Interviewer: How does a small protein grip a surface that mixes oily side chains with charges and exposed backbone, where any polar group stripped of water needs a new partner? That is the problem posed by this DinB-like domain-containing protein from the FCB group.

The target sequence is: MFKQLNWIERKFAFDFPVEIFPVIIERFRGTPARLEEMTKNLSEKILTFKPDGKWSIKEQAGHLIDLEDLGEKRLDDYLHGKEILSPADMTNKKTYEAGYNQKNINDLLKEFRTAREHLVHRLENLTKEQAAIVSVHPRLNRKMRIIDWAYFMSEHDDHHLTSIRLLKGIKV

The starting minibinder, 71 residues long, is: SSSAVDGLSPEEREEIFKKTRRIFIEIVEEWERIMAGLGDEALWRLFQKAMEGMTPPEREVFLNIIDNLSI

Structure prediction before any mutation:
Amino acid sequence: MFKQLNWIERKFAFDFPVEIFPVIIERFRGTPARLEEMTKNLSEKILTFKPDGKWSIKEQAGHLIDLEDLGEKRLDDYLHGKEILSPADMTNKKTYEAGYNQKNINDLLKEFRTAREHLVHRLENLTKEQAAIVSVHPRLNRKMRIIDWAYFMSEHDDHHLTSIRLLKGIKV
Amino acid sequence: SSSAVDGLSPEEREEIFKKTRRIFIEIVEEWERIMAGLGDEALWRLFQKAMEGMTPPEREVFLNIIDNLSI
Repeated sequence: MFKQLNWIERKFAFDFPVEIFPVIIERFRGTPARLEEMTKNLSEKILTFKPDGKWSIKEQAGHLIDLEDLGEKRLDDYLHGKEILSPADMTNKKTYEAGYNQKNINDLLKEFRTAREHLVHRLENLTKEQAAIVSVHPRLNRKMRIIDWAYFMSEHDDHHLTSIRLLKGIKV
Repeated sequence: SSSAVDGLSPEEREEIFKKTRRIFIEIVEEWERIMAGLGDEALWRLFQKAMEGMTPPEREVFLNIIDNLSI
């Protein structure tokens, strides 16, 4: 497998019609199932292995959990007419300090699924007009509709699933 | 597997991680203070500039830290 782009190198056009939102939602809903399949029957050695500077599989799952609160806050920002979305902690302090390697993988998977299902429920009940509401992403400095934000989150999910796939292949 | 950190002691690898994470945090904080309106293309250029002064193992670890950048 050739090396994927670093996340910060990704460029996004955000030029698709709002009518593809249902397809984006199904992709977004599917991340817990894909993560569960990828982590099934992995040893603790594999799940906790940390290449230098990279997160382990457990830490990447924890990172996805940590971001669900931000996803909820940003959806609130859109719906309340905020001009700029709430910022992320760009240094990921919470993920580094949470001790995810010491946690049970099945507990992490359940926590992520529960949080993602709540956010999906909120997204799938938006009207077409709401899905087009615009705010500015503070890091990208880009106007993004809610549908663009949902797409961006789905691309980020896949970035981590790709990283997890590579870690699964490492002999430890 | 071929890696720039292969053959380094655990102590050397920890030193590299601490150094590169510190540089990462400093750059993010500087970018937030003075460059936020320029977007993440400016942030990426700051990371690239920092890497010009790094050894191969430092660059590898730094890029891995950068790849954890949030949404």

Designer: The structures and binding changes here all come from calculation, with nothing measured. Each mutant carries several replacements in the binder and is compared with the parent sequence, the best design up to that point.

Interviewer: Is a mutant with tryptophan in place of Phe17, methionine in place of Val61 and tyrosine in place of Asn68 worth pursuing?

Designer: Not for binding, which is predicted to stay about the same, so the parent stands. Tyr68 trades hydrogen bonds with target Gly53 and Tyr96 for one with the target's Trp55 backbone, while Trp17 shifts onto target Tyr96. Gains and losses may cancel.

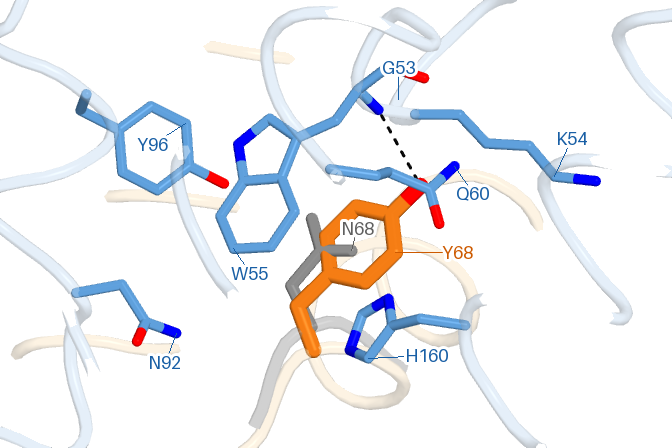
Tyrosine in place of Asn68 near target Gly53, Trp55 and Tyr96, with the old side chain gray, the new orange and target residues blue. Dashes in these pictures mark polar contacts in a single prediction; a bond that most other predictions lack is treated as absent in the text.

Interviewer: With arginine in place of Trp44, histidine in place of Asn64 and aspartate in place of Ser70, is binding stronger?

Designer: No, weaker in the model. Arg44 brings a positive charge near target Lys11, which loses its salt bridge to binder Glu41, so repulsion may contribute. Asp70 leaves target Met90 for Leu67 and Ala88, poor company for a charge. His64 keeps the old contacts.

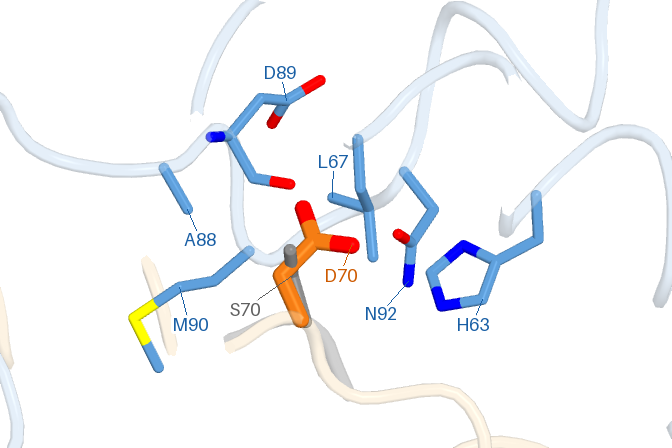
Aspartate in place of Ser70, with target Leu67, Ala88 and Met90.

Interviewer: Methionine in place of Arg21, arginine in place of Ala36 and glutamate in place of Ile65: good idea or bad?

Designer: Bad idea; predicted binding drops sharply. Met21 still touches target Tyr96 but cannot supply arginine's hydrogen bond to the target's Thr91 backbone, a plausible cost. Arg36 only grazes the target, and Glu65 puts a charge against target Gly53.

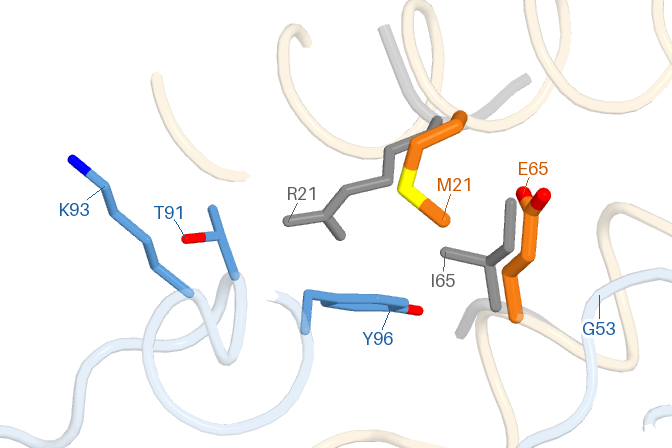
Methionine in place of Arg21 and glutamate in place of Ile65, with target Gly53, Thr91 and Tyr96.

Interviewer: How would you classify leucine in place of Phe17, glutamate in place of Phe47 and valine in place of Ile71: enhancing, neutral or detrimental?

Designer: Strongly detrimental to computed affinity. Ile71 nestles among target Leu67, Leu70, Trp149, Phe152 and His156, with backbone hydrogen bonds to target Arg74 and His137. Valine loses all that and rests on target Ala88. The contacts of both phenylalanines also fade, so the blame may be shared.

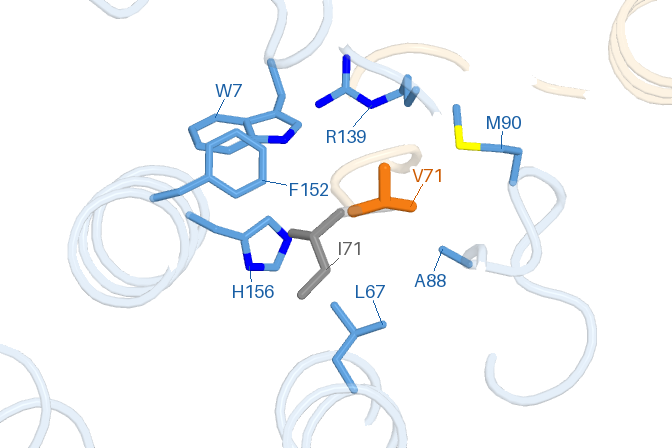
Valine in place of Ile71, with target Leu67, Ala88, Phe152 and His156.

Interviewer: Is it worth pursuing glutamine in place of Ile25, isoleucine in place of Phe47 and aspartate in place of Val61?

Designer: No, predicted binding is far worse, and the mutant cannot be placed reliably. The original side chains lie against target Thr91, Ile8 and Asp52, respectively. Aspartate might repel that last residue, but there are no new contacts to confirm it.

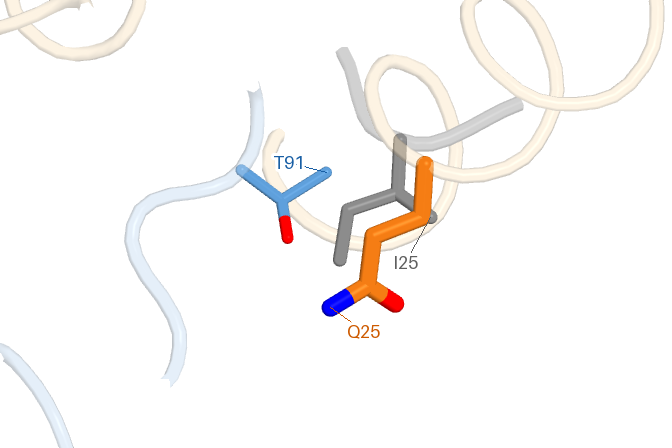
Glutamine in place of Ile25, with target Thr91.

Interviewer: Do glutamine in place of Leu38, lysine in place of Gly39, methionine in place of Leu63 and aspartate in place of Asn68 make a stronger binder?

Designer: No, a much weaker one is expected. Met63 loses the backbone hydrogen bond to target Asn6, and binder Leu69 leaves target Arg139. Yet Asp68 gains a salt bridge to target Lys54, so the contacts do not readily explain so large a fall.

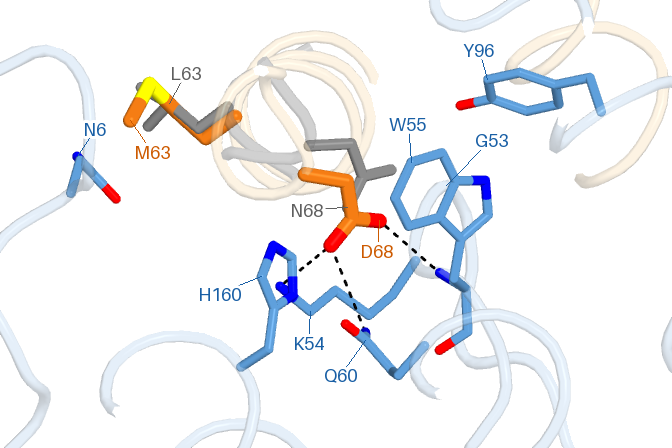
Aspartate in place of Asn68 and methionine in place of Leu63, with target Asn6, Lys54 and Trp55.

Interviewer: Lysine in place of Glu29 and valine in place of Ile66: good or bad for binding?

Designer: Good; modelled affinity rises, and this becomes the parent sequence. The reason is unclear. Binder position 29 has no lasting target contact either way, and Val66 touches target Ile8 as isoleucine does. Binder Trp31 gains contact with target Met90, but other interactions disappear, including binder Glu41's salt bridge.

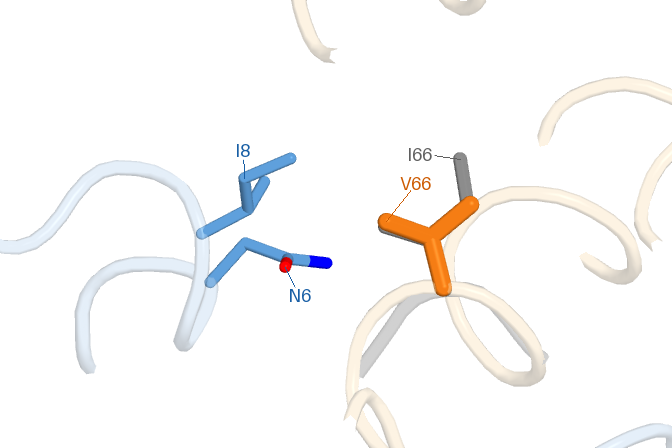
Valine in place of Ile66, with target Asn6 and Ile8.

Interviewer: Is leucine in place of Gly37, with threonine in place of Asp67, enhancing, neutral or detrimental?

Designer: Detrimental, by a wide predicted margin. Asp67 hydrogen-bonds to the target's Trp7 backbone and His159, whereas Thr67 offers only a backbone bond to that histidine. Leu37 also loses glycine's backbone bond to target Asn141. Either loss could matter.

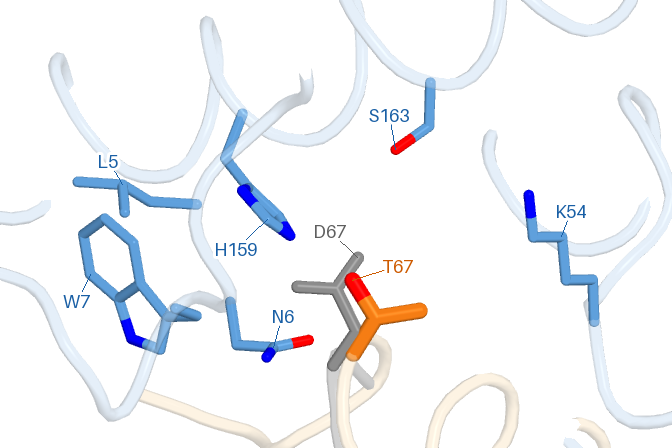
Threonine in place of Asp67, with target Asn6, Trp7 and His159.

Interviewer: Are alanine in place of Glu15, tyrosine in place of Phe24 and glutamine in place of Asn68 worth pursuing?

Designer: Yes, the mutant is predicted to bind better, and all three join the parent sequence. Where phenylalanine only brushes the target, Tyr24 hydrogen-bonds to its Met90 backbone. Gln68, one carbon longer than asparagine, reaches the backbone of target Gly53 and Trp55. Satisfying those polar groups probably helps, though neither replacement is isolated. Position 15 stays off the interface.

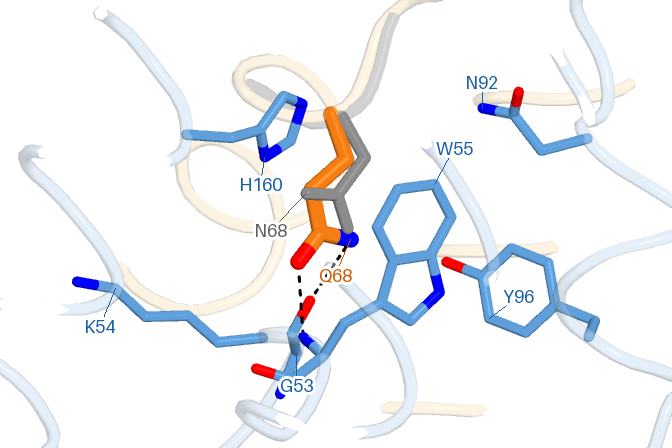
Glutamine in place of Asn68, with target Gly53, Lys54 and Trp55.

Interviewer: Take tyrosine in place of Val5, glycine in place of Asp40, glutamine in place of Leu63 and serine in place of Ile65. Stronger than the parent?

Designer: No, far weaker by prediction. Gly40 keeps the backbone hydrogen bond to target Arg139 but forfeits the salt bridge, and glycine may loosen the second helix. Ser65 lets go of target Gly53, and binder Arg13 loses its salt bridge to target Asp52.

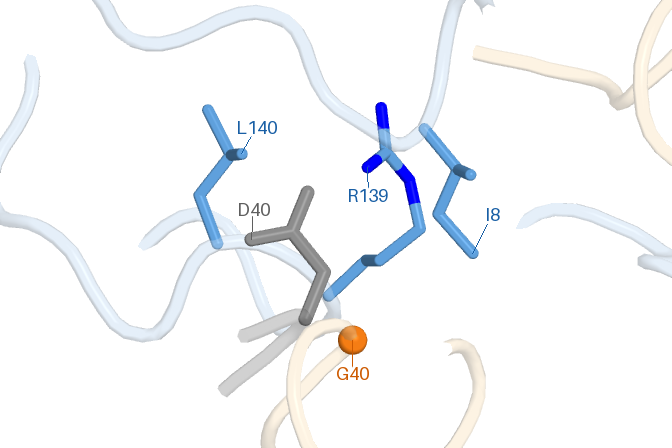
Glycine in place of Asp40, with target Ile8, Arg139 and Leu140.

Interviewer: Tyrosine in place of Arg21 and proline in place of Asp67: good idea or bad?

Designer: Bad; computed binding falls steeply, with no dependable bound arrangement. The parent residues hydrogen-bond to the backbone of target Thr91 and Trp7, respectively. Both bonds are presumably at risk, and proline, lacking an amide hydrogen, may distort the third helix.

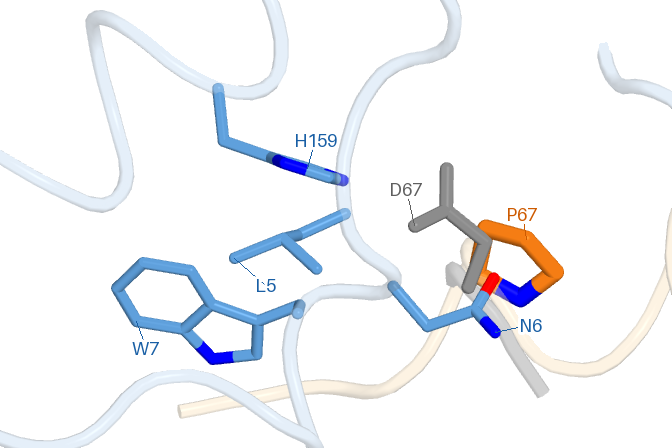
Proline in place of Asp67, with target Asn6, Trp7 and His159.

Interviewer: How do you classify glutamate in place of Arg13, arginine in place of Tyr24 and phenylalanine in place of Leu69?

Designer: As highly detrimental in the prediction, which leaves the binder's position uncertain. Glu13 could turn attraction to target Asp52 into repulsion, Arg24 may lose tyrosine's hydrogen bond, and phenylalanine may crowd leucine's place among target Ile8, Met90 and Arg139.

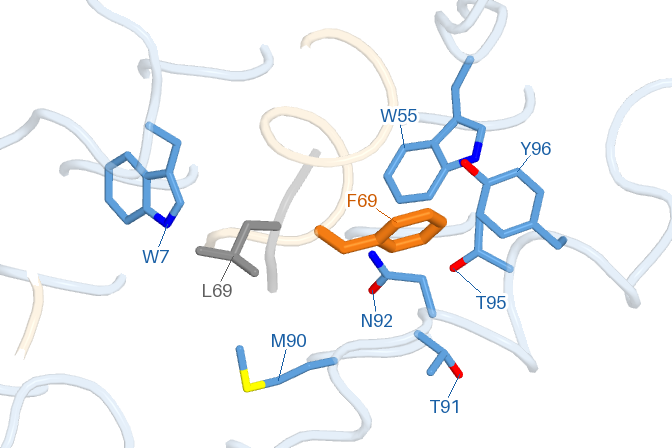
Phenylalanine in place of Leu69, overlaid on the parent's pose, with target Trp7, Trp55 and Met90.

Interviewer: Consider threonine in place of Ile27, phenylalanine in place of Trp31, glutamate in place of Ile34 and tyrosine in place of Trp44. Worth pursuing?

Designer: Yes, modelled binding improves, making this the parent sequence. Tyr44 preserves tryptophan's packing against target Ile8 and Glu9 and adds a hydrogen bond to that glutamate. Phe31 touches target Met90 as well as Arg139. Both may help, although positions 27 and 34, with no stable target contact, could act indirectly.

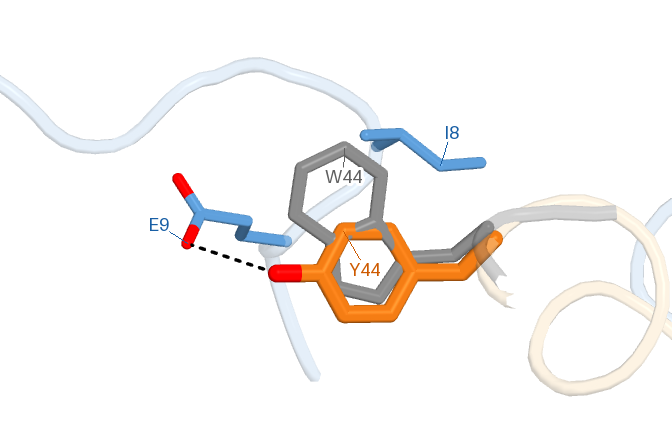
Tyrosine in place of Trp44, with target Ile8 and Glu9.

Interviewer: Is binding stronger with tryptophan in place of Arg21, threonine in place of Ile25, glutamate in place of Gly39 and methionine in place of Asp40?

Designer: No, it is predicted to be much weaker, and no trustworthy complex emerges. Methionine cannot form aspartate's salt bridge to target Arg139, and the glutamate next door apparently fails to rescue the mutant. Disturbing the contacts of Arg21 and Ile25 with target Thr91 may add to the cost.

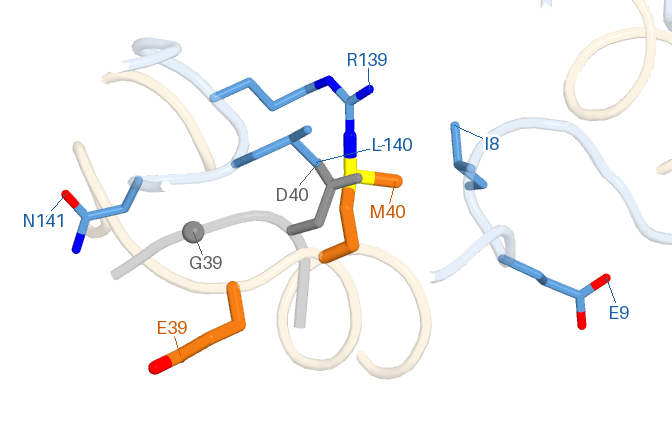
Methionine in place of Asp40 and glutamate in place of Gly39, with target Ile8, Arg139 and Leu140.

Interviewer: Tryptophan in place of Asn64, threonine in place of Val66, lysine in place of Gln68 and threonine in place of Leu69: good or bad?

Designer: Bad; expected affinity drops. Trp64 and Lys68 give up hydrogen bonds to the backbone of target Asp52, Gly53 and Trp55, while Thr69 loses hold of target Trp7. A new bond from Thr66 to target Asn6 seems too little compensation.

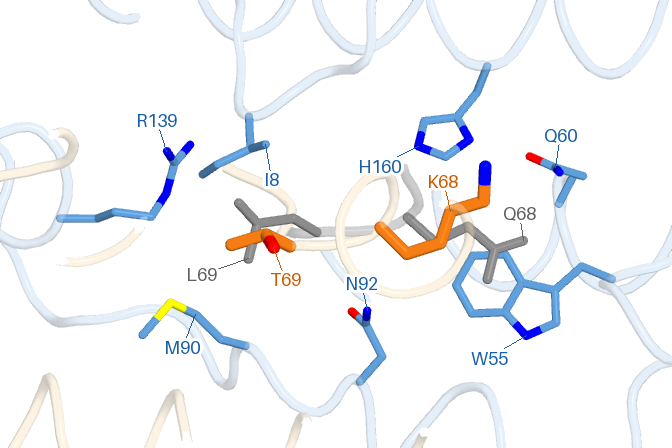
Lysine in place of Gln68 and threonine in place of Leu69, with target Ile8, Trp55 and Met90.

Interviewer: Alanine in place of Tyr24 and methionine in place of Glu32: enhancing, neutral or detrimental?

Designer: Severely detrimental in the model. Met32 touches target Met90 just as glutamate does, but Ala24 loses tyrosine's hydrogen bond to that residue's backbone. Binder Arg21 also loses its bond to target Thr91. Removing tyrosine looks the likelier cause.

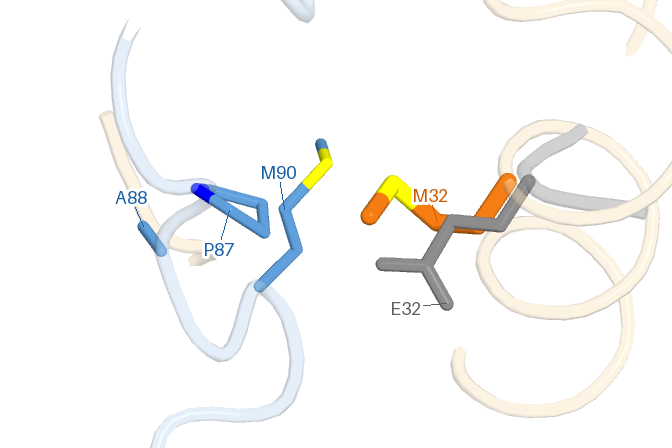
Methionine in place of Glu32, with target Pro87, Ala88 and Met90.

Interviewer: Which design comes out best overall?

Designer: The binder carrying Ala15, Tyr24, Thr27, Lys29, Phe31, Glu34, Tyr44, Val66 and Gln68. It is predicted to bind far better than the start, with a confidently modelled interface.

Its sequence is: SSSAVDGLSPEEREAIFKKTRRIYIETVKEFEREMAGLGDEALYRLFQKAMEGMTPPEREVFLNIVDQLSI

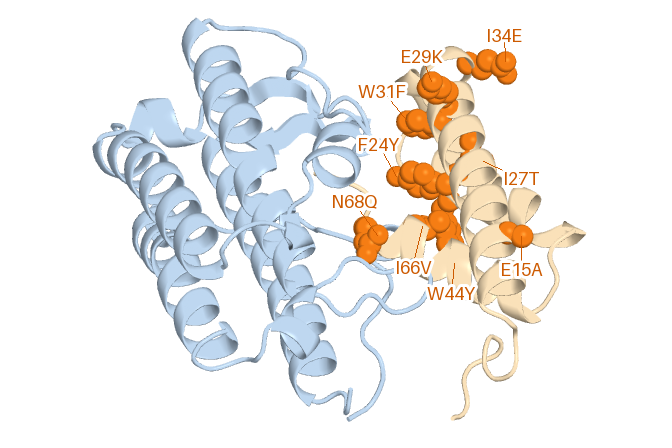
The whole final complex, with the target pale blue, the binder pale orange and side chains that differ from the start as orange spheres.

Interviewer: What does this target want from a binder?

Designer: Because replacements come in groups, individual roles are inferred. The predictions favor an aliphatic tail, with Ile71 in the target's largely hydrophobic pocket and Leu69 against target Ile8 and Met90. They also favor aromatic rings at binder positions 31, 44 and 47, covering target Met90, Arg139 and Ile8.

Around that packing, they favor binder side chains that hydrogen-bond to target backbone, namely Arg21, Tyr24, Asp67 and an uncharged Gln68, plus salt bridges from Asp40 to target Arg139 and from Arg13 to target Asp52. They argue against shrinking the tail's side chains, removing those polar partners, putting proline in the third helix, or bringing like charges near target Lys11 and Asp52.